# Fitting an antibody to a helix-turn-helix protein

How do you grip a surface where charged side chains, exposed backbone and hydrophobic groups sit side by side? That is the problem posed by our target, an HTH cro/C1-type domain-containing protein from Bacteroidota.

Target: MSTNVIKKNKTKQIRLDICSQFSRVCNMDDIDLFKKNLGKRIAQLREERGLTQPNLGALINKDFQSISRIENGHVNASGYILKQIADALKVSMNDLFDFDSTID

Starting antibody Fv: VH: QVQLVQSGAEVQKPGASVKVSCKASGYTFTKLHINWVRQATGQGLEWMGWMYPKSGKAGYAQKFQGRVTLTRNTSISTAYMELTSLRSEDTAVYYCATGPLDPDINRGVLEYWGQGTLVTVSS VL: DIQLTQSPSSLSASVGDSVTITCRASQGIINFLAWYQQRPGKVPEVLIYAASTLQSGVPSRFSGSGSGTDFTLTISSLQPEDVATYYCQKALGYDSTFGQGTRLEIK

In silico complex, binder last:
């Protein structure tokens, strides 16, 4: 019980702390699913507006690798970066978060 | 070869509406955005808006907001521009145009153009 | 909306001349600028995109430069077929605009 949990807990402790205030059964998959779905939504909105990742990066003064990491679900973008993305795409924050939070 | 073929010339009265069609061929219709641009005789190019056939989402230049509707029918690879409450200053050639096939190029670049549709608004 | 102001509005030049047309944006647009040629009676054709990238099939005598707010189109060694109106465009897919155009004539 405790031994294998200790090894996993160091990486998962940061994730559980983030999730604990929103769900009694929050785990690492919920955070990863959120990042993945948000990233897919950003890519969808960007594609819909005819922009490449370098184009969106240029609009918010970030390199395309930063956009790629966000869209692929590898980072949890700050609220300020998400506001910059929403402004650049001319969408509301509500539009940005308009995605299914279930498995896709 | 990418080709955009537009509907024929229209004559309309002030206050009426017009709907111009743009049939696309030579590529997967849902891959490229359709833009609409107009040009009054002897005047410059004026961008009206964009439409993305995959989603049907559209956006409009501020000048045309509320009077222009951009739509499509994906089953026949055709885009439409409808302009309402026509005035004499709406007399122009209306173009559809689409972006590059190259996915690394911004879709706002207008590489392929339709032949244009003259819309005449006369009292 | 961002305005693009072209200069000059028209010009007349001789075959073999080098001519420069400018486009000034009211706000910075990075390199989201394209140039178009419209020959009399024809539809517009893209010459340059991303401020300086030459479209495939366009003669190398056409070149573009600039970023931010100030952009130029240069035609070196002007040819008779270059009689046209030239337009700059803020080419951002969802937010676009054209300059007023520059009419080029051969004298």
């Amino acid at each position: 019980m405790s031994t294998n949990v200790i090894k996993k807990n160091k990486t998962k402790q940061i994730r559980l702390d983030i999730c604990s205030q929103f769900s009694r059964v929050c785990n690492m998959d919920d955070i990863d699913l959120f990042k993945k779905n948000l990233g897919k939504r950003i890519a969808q909105l960007r594609e819909e507006r005819g922009l490449t990742q370098p184009n969106l990066g240029a609009l918010i003064n970030k390199d395309f690798q930063s956009i790629s990491r966000i869209e692929n679900g590898h980072v949890n973008a700050s609220g300020y970066i998400l506001k910059q993305i929403a402004d650049a795409l001319k969408v509301s924050m509500n539009d940005l978060f308009d995605f299914d939070s279930t498995i896709d | 070869q990418v080709q955009l073929v537009q509907s024929g010339a229209e004559v309309q009265k002030p206050g009426a509406s017009v709907k111009v069609s743009c049939k696309a061929s030579g590529y997967t219709f849902t891959k490229l955005h359709i833009n609409w641009v107009r040009q009054a005789t002897g005047q410059g190019l004026e961008w009206m808006g964009w439409m993305y056939p995959k989603s049907g989402k559209a956006g409009y230049a501020q000048k045309f907001q509320g009077r222009v509707t951009l739509t499509r029918n994906t089953s026949i690879s055709t885009a439409y521009m409808e302009l309402t409450s026509l005035r004499s200053e709406d007399t122009a050639v209306y173009y559809c145009a689409t972006g590059p096939l190259d996915p690394d190029i911004n879709r706002g670049v207008l590489e392929y153009w339709g032949q244009g549709t003259l819309v005449t608004v006369s009292s | 909306d961002i305005q693009l102001t072209q200069s000059p509005s028209s010009l007349s030049a001789s075959v073999g001349d080098s001519v420069t047309i400018t486009c000034r944006a009211s706000q910075g647009i990075i390199n989201f600028l394209a140039w178009y040629q419209q020959r009399p009676g024809k539809v517009p054709e893209v010459l340059i995109y991303a401020a300086s990238t030459l479209q495939s099939g366009v003669p190398s005598r056409f070149s573009g430069s600039g970023s931010g707010t100030d952009f130029t189109l240069t035609i070196s060694s002007l040819q008779p077929e270059d009689v046209a109106t030239y337009y700059c465009q803020k080419a951002l897919g969802y937010d676009s605009t054209f300059g007023q155009g520059t009419r080029l004539e051969i004298k």

Every structure and binding effect here is computed, not measured. Numbering runs sequentially along each chain.

At the outset, the heavy chain meets the target's Glu47 and Glu48, near a helix end, and Gly50 in the following loop. The light chain covers target residues including Leu51, Leu59 and Lys90. Each round mutates the template, our best design so far, and is compared with it.

## Light-chain Asp95 to Pro

The predicted effect on binding is strongly unfavorable. In CDR-L3, Asp95 forms a salt bridge with target Lys90. Proline removes the charge and constrains the backbone, and either could explain why no reliable pose emerges.

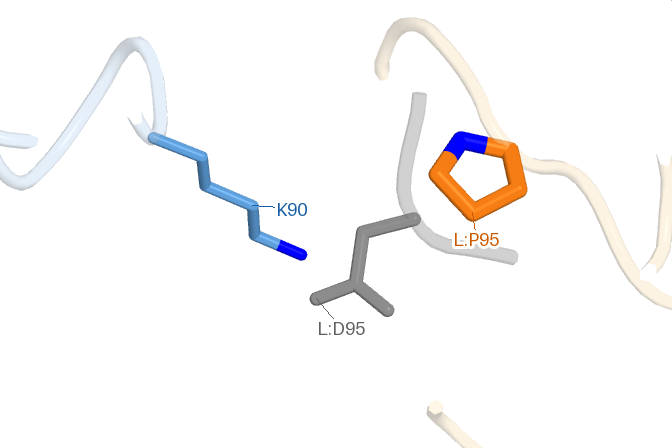
Light-chain Asp95 to Pro beside target Lys90, with the old side chain gray, the new one orange and the target blue. Throughout, dashed lines are the polar contacts of just the one model drawn; only those that persist from model to model count as bonds in the text.

## Light-chain Leu92 to Tyr

The computed outlook is negative. Leu92 rests against the target's Leu51 and Leu59, while the tyrosine variant cannot be placed with confidence. A larger ring with a polar tip may fit that hydrophobic patch poorly.

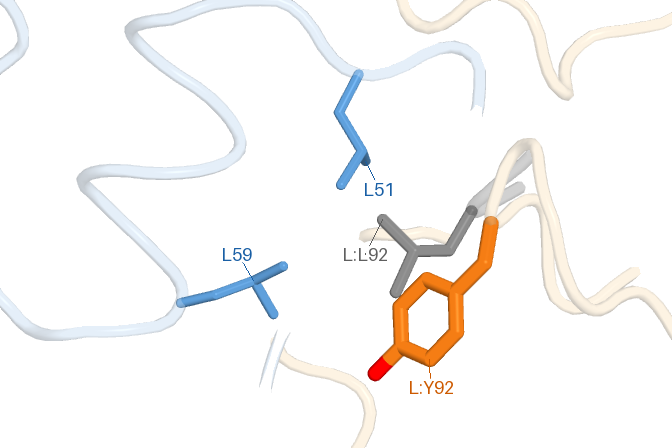
Light-chain Leu92 to Tyr, with target Leu51 and Leu59.

## Heavy-chain Lys57 to Arg

This sequence is predicted to bind more loosely. Lys57, in CDR-H2, lies against target Glu48. Arginine keeps the charge yet yields no dependable pose, so charge alone seems insufficient here.

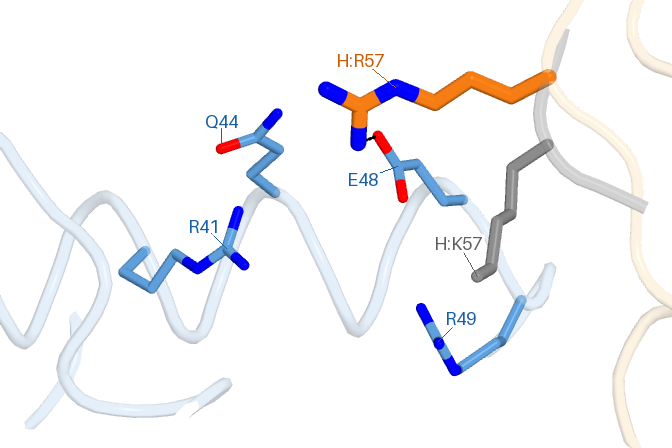
Heavy-chain Lys57 to Arg, with target Arg41, Gln44, Glu48 and Arg49.

## Heavy-chain His33 to Lys and Ser55 to Lys

Together these greatly weaken modelled binding. His33, in CDR-H1, hydrogen-bonds to the target backbone at Glu47, Glu48 and Gly50, and Ser55 hydrogen-bonds to Glu48. Long lysines may be unable to reproduce those bonds, but the pose is uncertain and we cannot blame either alone.

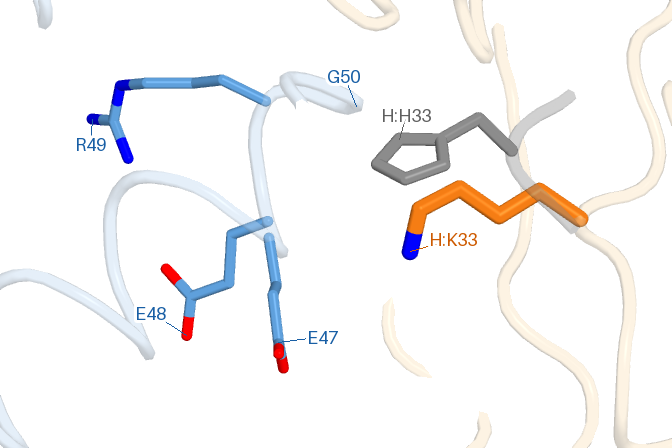
Heavy-chain His33 to Lys, with target Glu47 through Gly50.

## Light-chain Gly93 to Ile

The predicted effect is about nil. Glycine only grazes target Arg49, whereas isoleucine presses against it, and light-chain Asp95 adds packing on target Lys90. However, heavy-chain His33 loses packing on target Gly50, and light-chain Leu92 on target Leu51. These changes may cancel, and we keep glycine.

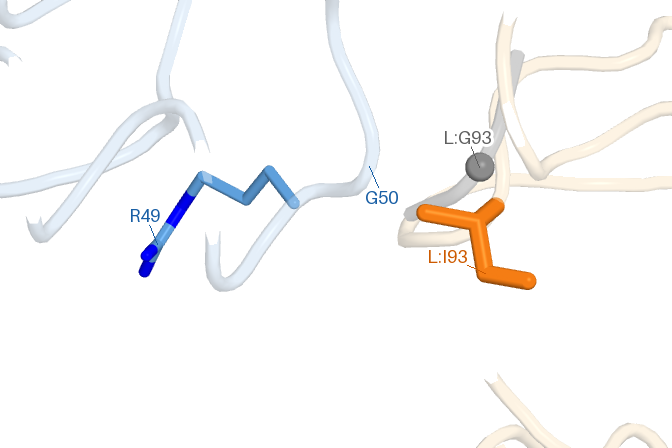
Light-chain Gly93 to Ile, with target Arg49 and Gly50.

## Heavy-chain Gly108 to Ser

The computed outlook is strongly negative. This CDR-H3 glycine just brushes target Gly50, and serine leaves no trustworthy pose. Perhaps there is no room for a side chain, or the loop needs glycine's backbone freedom.

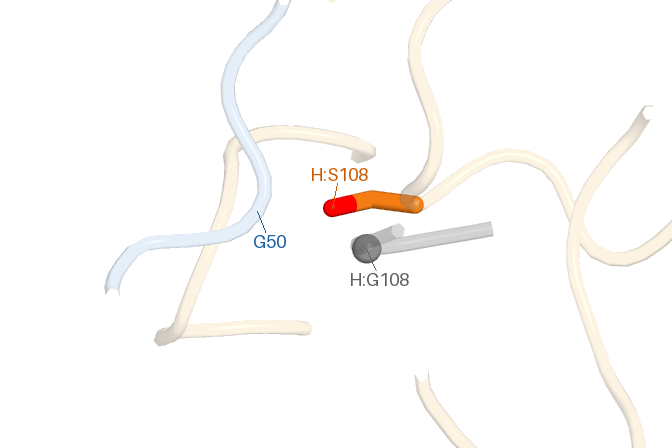
Heavy-chain Gly108 to Ser, with target Gly50.

## Heavy-chain His33 to Glu

We predict much looser binding, with no settled pose. Histidine can donate hydrogen bonds to the carbonyls at the target's helix end. Glutamate cannot, and it probably brings negative charge close to target Glu47 and Glu48.

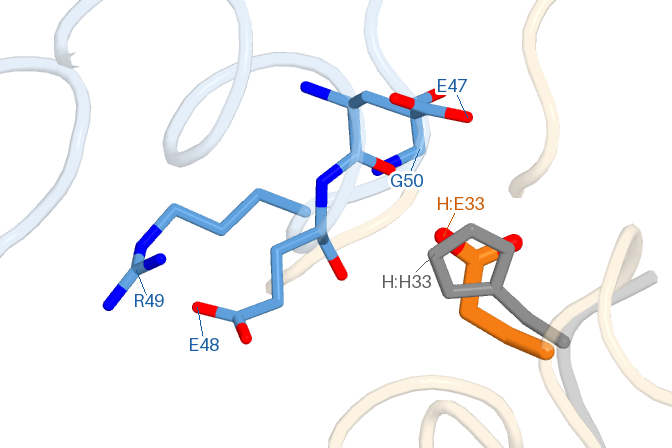
Heavy-chain His33 to Glu, laid onto the template's pose, with target Glu47 through Gly50.

## Heavy-chain Arg107 to Asp

This sharply weakens modelled binding. Arg107 lies against target Gly50, and their backbones share a hydrogen bond. Aspartate could in principle keep that bond, so the lack of a convincing pose suggests that side-chain length or charge matters too.

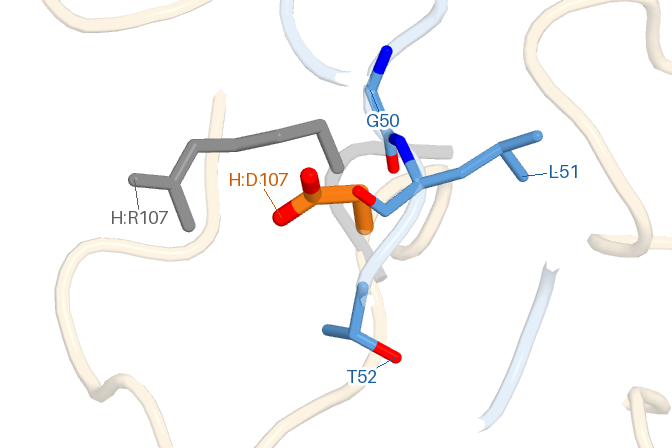
Heavy-chain Arg107 to Asp, laid onto the template's pose, with target Gly50, Leu51 and Thr52.

## Heavy-chain Lys54 to Asn and light-chain Tyr94 to Ala

The pair's predicted effect is roughly neutral. Lys54 hardly reaches target Glu47, and asparagine makes no lasting contact. Tyr94 lies against the target's Arg49, Leu51 and Lys90 and hydrogen-bonds to the Ala88 backbone. Alanine trades all that for a backbone hydrogen bond with Arg49, and the two packing contacts lost with Ile93 go again. Tyrosine therefore looks dispensable, although the template stays unchanged.

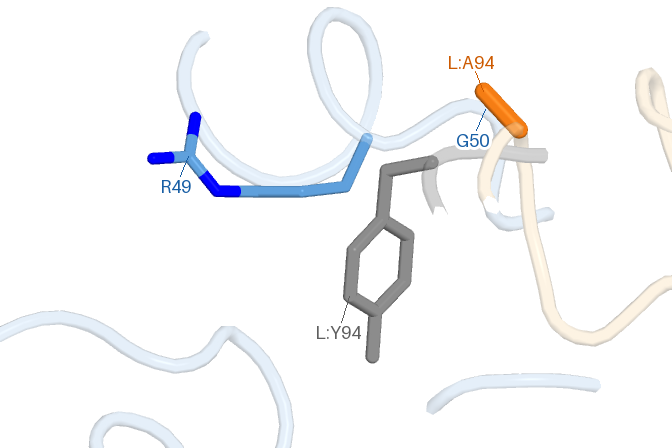
Light-chain Tyr94 to Ala, with the old binder laid onto the new pose, beside target Arg49 and Gly50.

## Light-chain Ile30 to Leu

The computed outlook is neutral. Both isomers cover the target's Ala58 and Leu59, so this CDR-L1 position seems indifferent to where the side chain branches. Isoleucine stays.

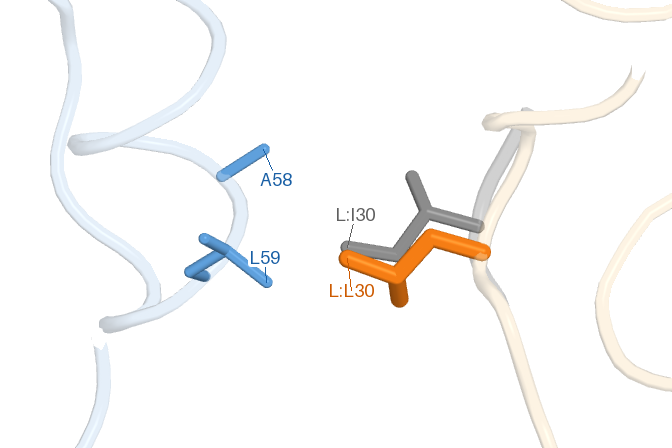
Light-chain Ile30 to Leu, with target Ala58 and Leu59.

## Heavy-chain Lys57 to Phe and light-chain Phe32 to Trp

This sequence is predicted to bind more tightly and becomes our template. Phe57 extends lysine's contact with target Glu48 to Arg49. Trp32 keeps the target's Asn55 and Leu59 and adds Ala58. Meanwhile, heavy-chain Trp50 moves from target Glu48 to Gly50, which heavy-chain His33 releases. Broader aromatic coverage plausibly helps, though we cannot divide the credit.

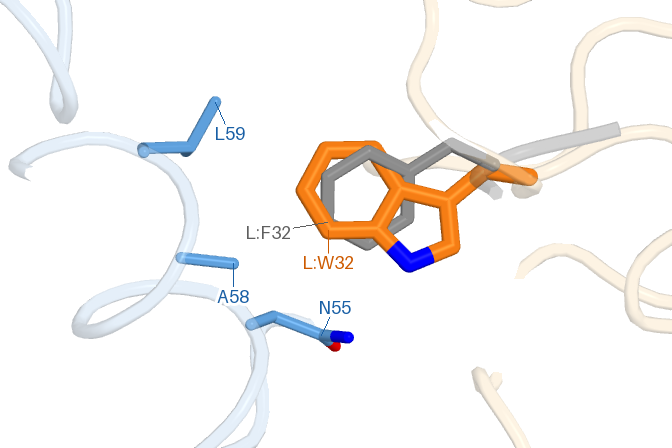
Light-chain Phe32 to Trp, with target Asn55, Ala58 and Leu59.

## Light-chain Tyr94 to Leu

This strengthens modelled binding, and we carry it forward. In the current template, tyrosine rests only on target Arg49. Leucine also reaches Leu51 and Leu89, suggesting a better fit to this hydrophobic patch.

The pose shifts as well. Heavy-chain His33 now bonds to the target backbone at Arg49 instead of Glu47 and Glu48. Heavy-chain Tyr52 settles against target Arg49 and Gly50, while heavy-chain Trp50 leaves Gly50.

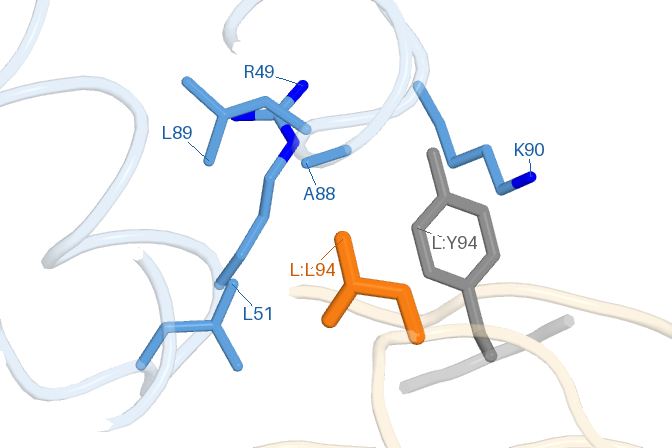
Light-chain Tyr94 to Leu, with the old binder laid onto the new pose, beside target Arg49, Leu51, Leu89 and Lys90.

## Heavy-chain Asn106 to Pro

The predicted effect is strongly unfavorable. Neither residue holds a steady contact with the target, yet the pose shifts. Heavy-chain His33 returns to target Glu47 and Glu48, heavy-chain Ser55 gains a bond to Glu48, and heavy-chain Tyr52 loses its new packing. Proline may act indirectly by reshaping CDR-H3.

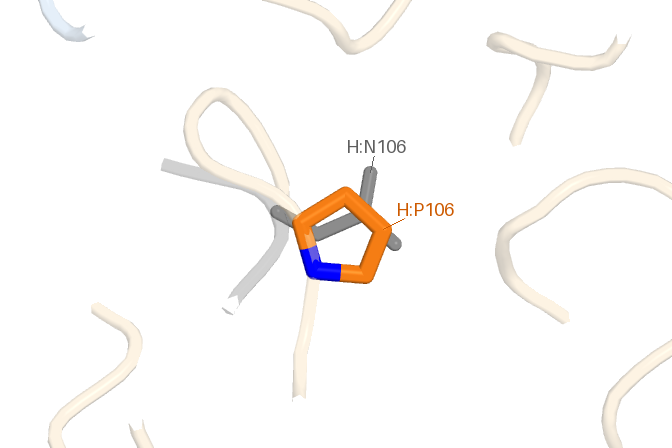
Heavy-chain Asn106 to Pro, with the old binder laid onto the new pose and no target residue close enough to draw.

## Heavy-chain Tyr52 to Arg and light-chain Leu94 to Ile

The computed outlook is strongly negative, with no reliable pose. Tyr52 and Leu94 both lean on target Arg49. Arginine might repel it, and isoleucine's earlier branch might spoil the fit against the target's leucines. This round cannot separate the two.

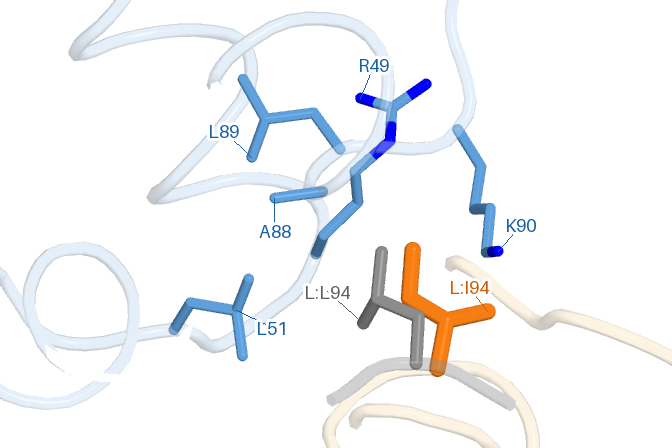
Light-chain Leu94 to Ile, laid onto the template's pose, with target Arg49, Leu51, Leu89 and Lys90.

## Heavy-chain Ser55 to Lys and Phe57 to Leu

We predict much looser binding, and the pose is uncertain. Ser55 hydrogen-bonds to the target's Glu48 backbone, and Phe57 covers target Arg49. Both variants carrying Lys55 fare badly despite the nearby glutamates, but neither isolates it, and losing the ring could also matter.

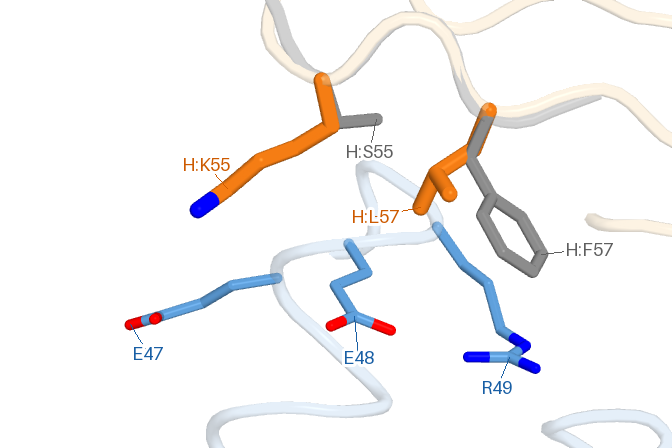
Heavy-chain Ser55 to Lys and Phe57 to Leu, laid onto the template's pose, with target Glu47, Glu48 and Arg49.

## Heavy-chain Asp104 to Ser

This weakens modelled binding. Asp104, in CDR-H3, hydrogen-bonds to target Thr52, while serine, perhaps too short, holds no contact. Light-chain Leu94 also loses target Leu89, although heavy-chain His33 regains target Gly50.

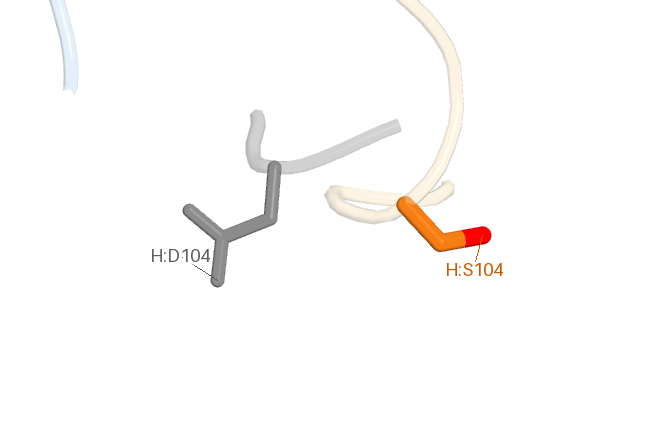
Heavy-chain Asp104 to Ser, with the old binder laid onto the new pose and no target residue close enough to draw.

## Heavy-chain Tyr52 to Arg and light-chain Gly93 to Asp

The predicted effect is strongly unfavorable, with no dependable pose. Arginine replaces the ring covering target Arg49 and Gly50, and aspartate adds charge where glycine skims target Leu59. Arg52 is a suspect in two poor results, but never appears alone.

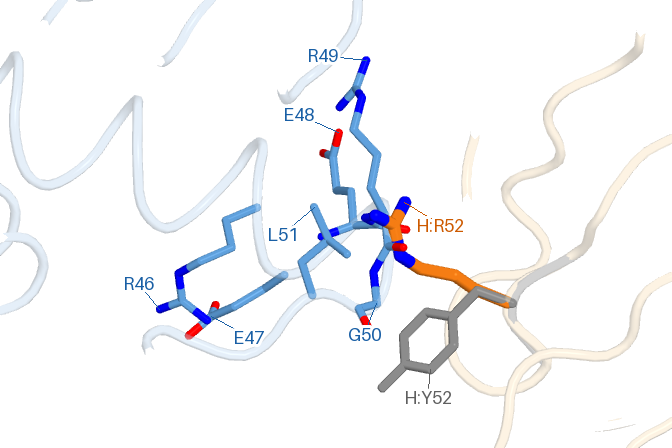
Heavy-chain Tyr52 to Arg, laid onto the template's pose, with target Arg46 through Leu51.

## Heavy-chain Ser55 to Thr

The computed outlook is positive, and we keep the mutation. Like serine, threonine touches target Glu48 and hydrogen-bonds to its backbone. The unchanged contacts do not explain the gain, though the extra methyl may steady the hydroxyl.

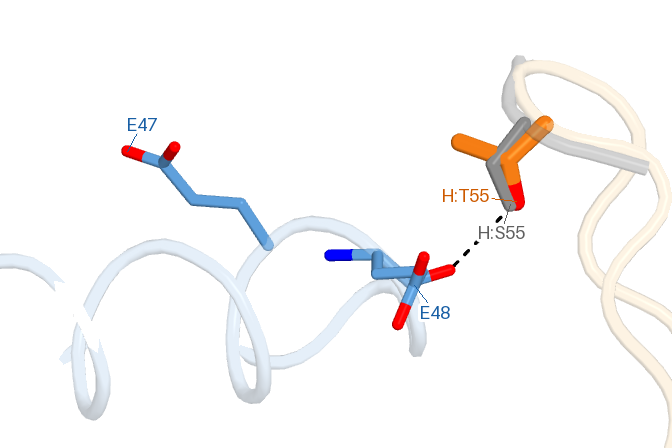
Heavy-chain Ser55 to Thr, with target Glu47 and Glu48.

## What this target wants

Our best design carries heavy-chain Thr55 and Phe57 with light-chain Trp32 and Leu94. It is predicted to bind far better than the starting antibody, with moderate confidence in the interface.

Final design: VH: QVQLVQSGAEVQKPGASVKVSCKASGYTFTKLHINWVRQATGQGLEWMGWMYPKTGFAGYAQKFQGRVTLTRNTSISTAYMELTSLRSEDTAVYYCATGPLDPDINRGVLEYWGQGTLVTVSS VL: DIQLTQSPSSLSASVGDSVTITCRASQGIINWLAWYQQRPGKVPEVLIYAASTLQSGVPSRFSGSGSGTDFTLTISSLQPEDVATYYCQKALGLDSTFGQGTRLEIK

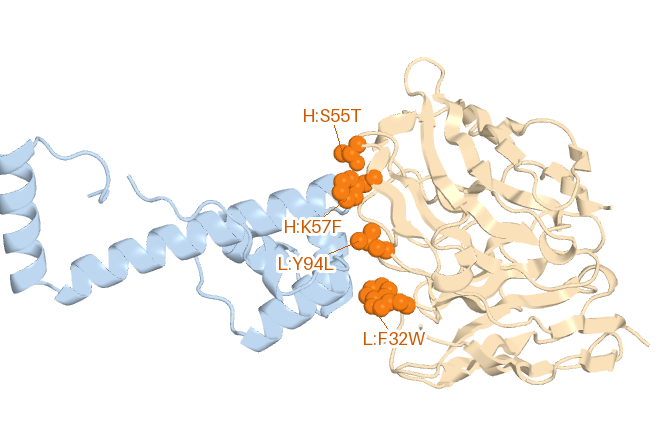
The final complex, with the target pale blue, the binder pale orange and the mutated side chains as orange spheres.

Around the target's Glu48, Arg49 and Gly50, the predictions favor aromatic cover from heavy-chain Trp50, Tyr52 and Phe57, plus hydrogen bonds to the backbone from heavy-chain His33, Thr55 and Arg107. Heavy-chain Asp104 supplies a polar partner for target Thr52.

On the light chain, they favor Leu94 against the target's Leu51 and Leu89, Leu92 and Trp32 around target Ala58, and the negative charge of Asp95 opposite target Lys90.

They disfavor proline at light-chain 95 or heavy-chain 106, tyrosine at light-chain 92, glutamate at heavy-chain 33, aspartate at heavy-chain 107 and even a small serine at heavy-chain 108. Nor do they reward chasing the target's glutamates with new lysines or arginines, although most of that evidence comes from paired mutations.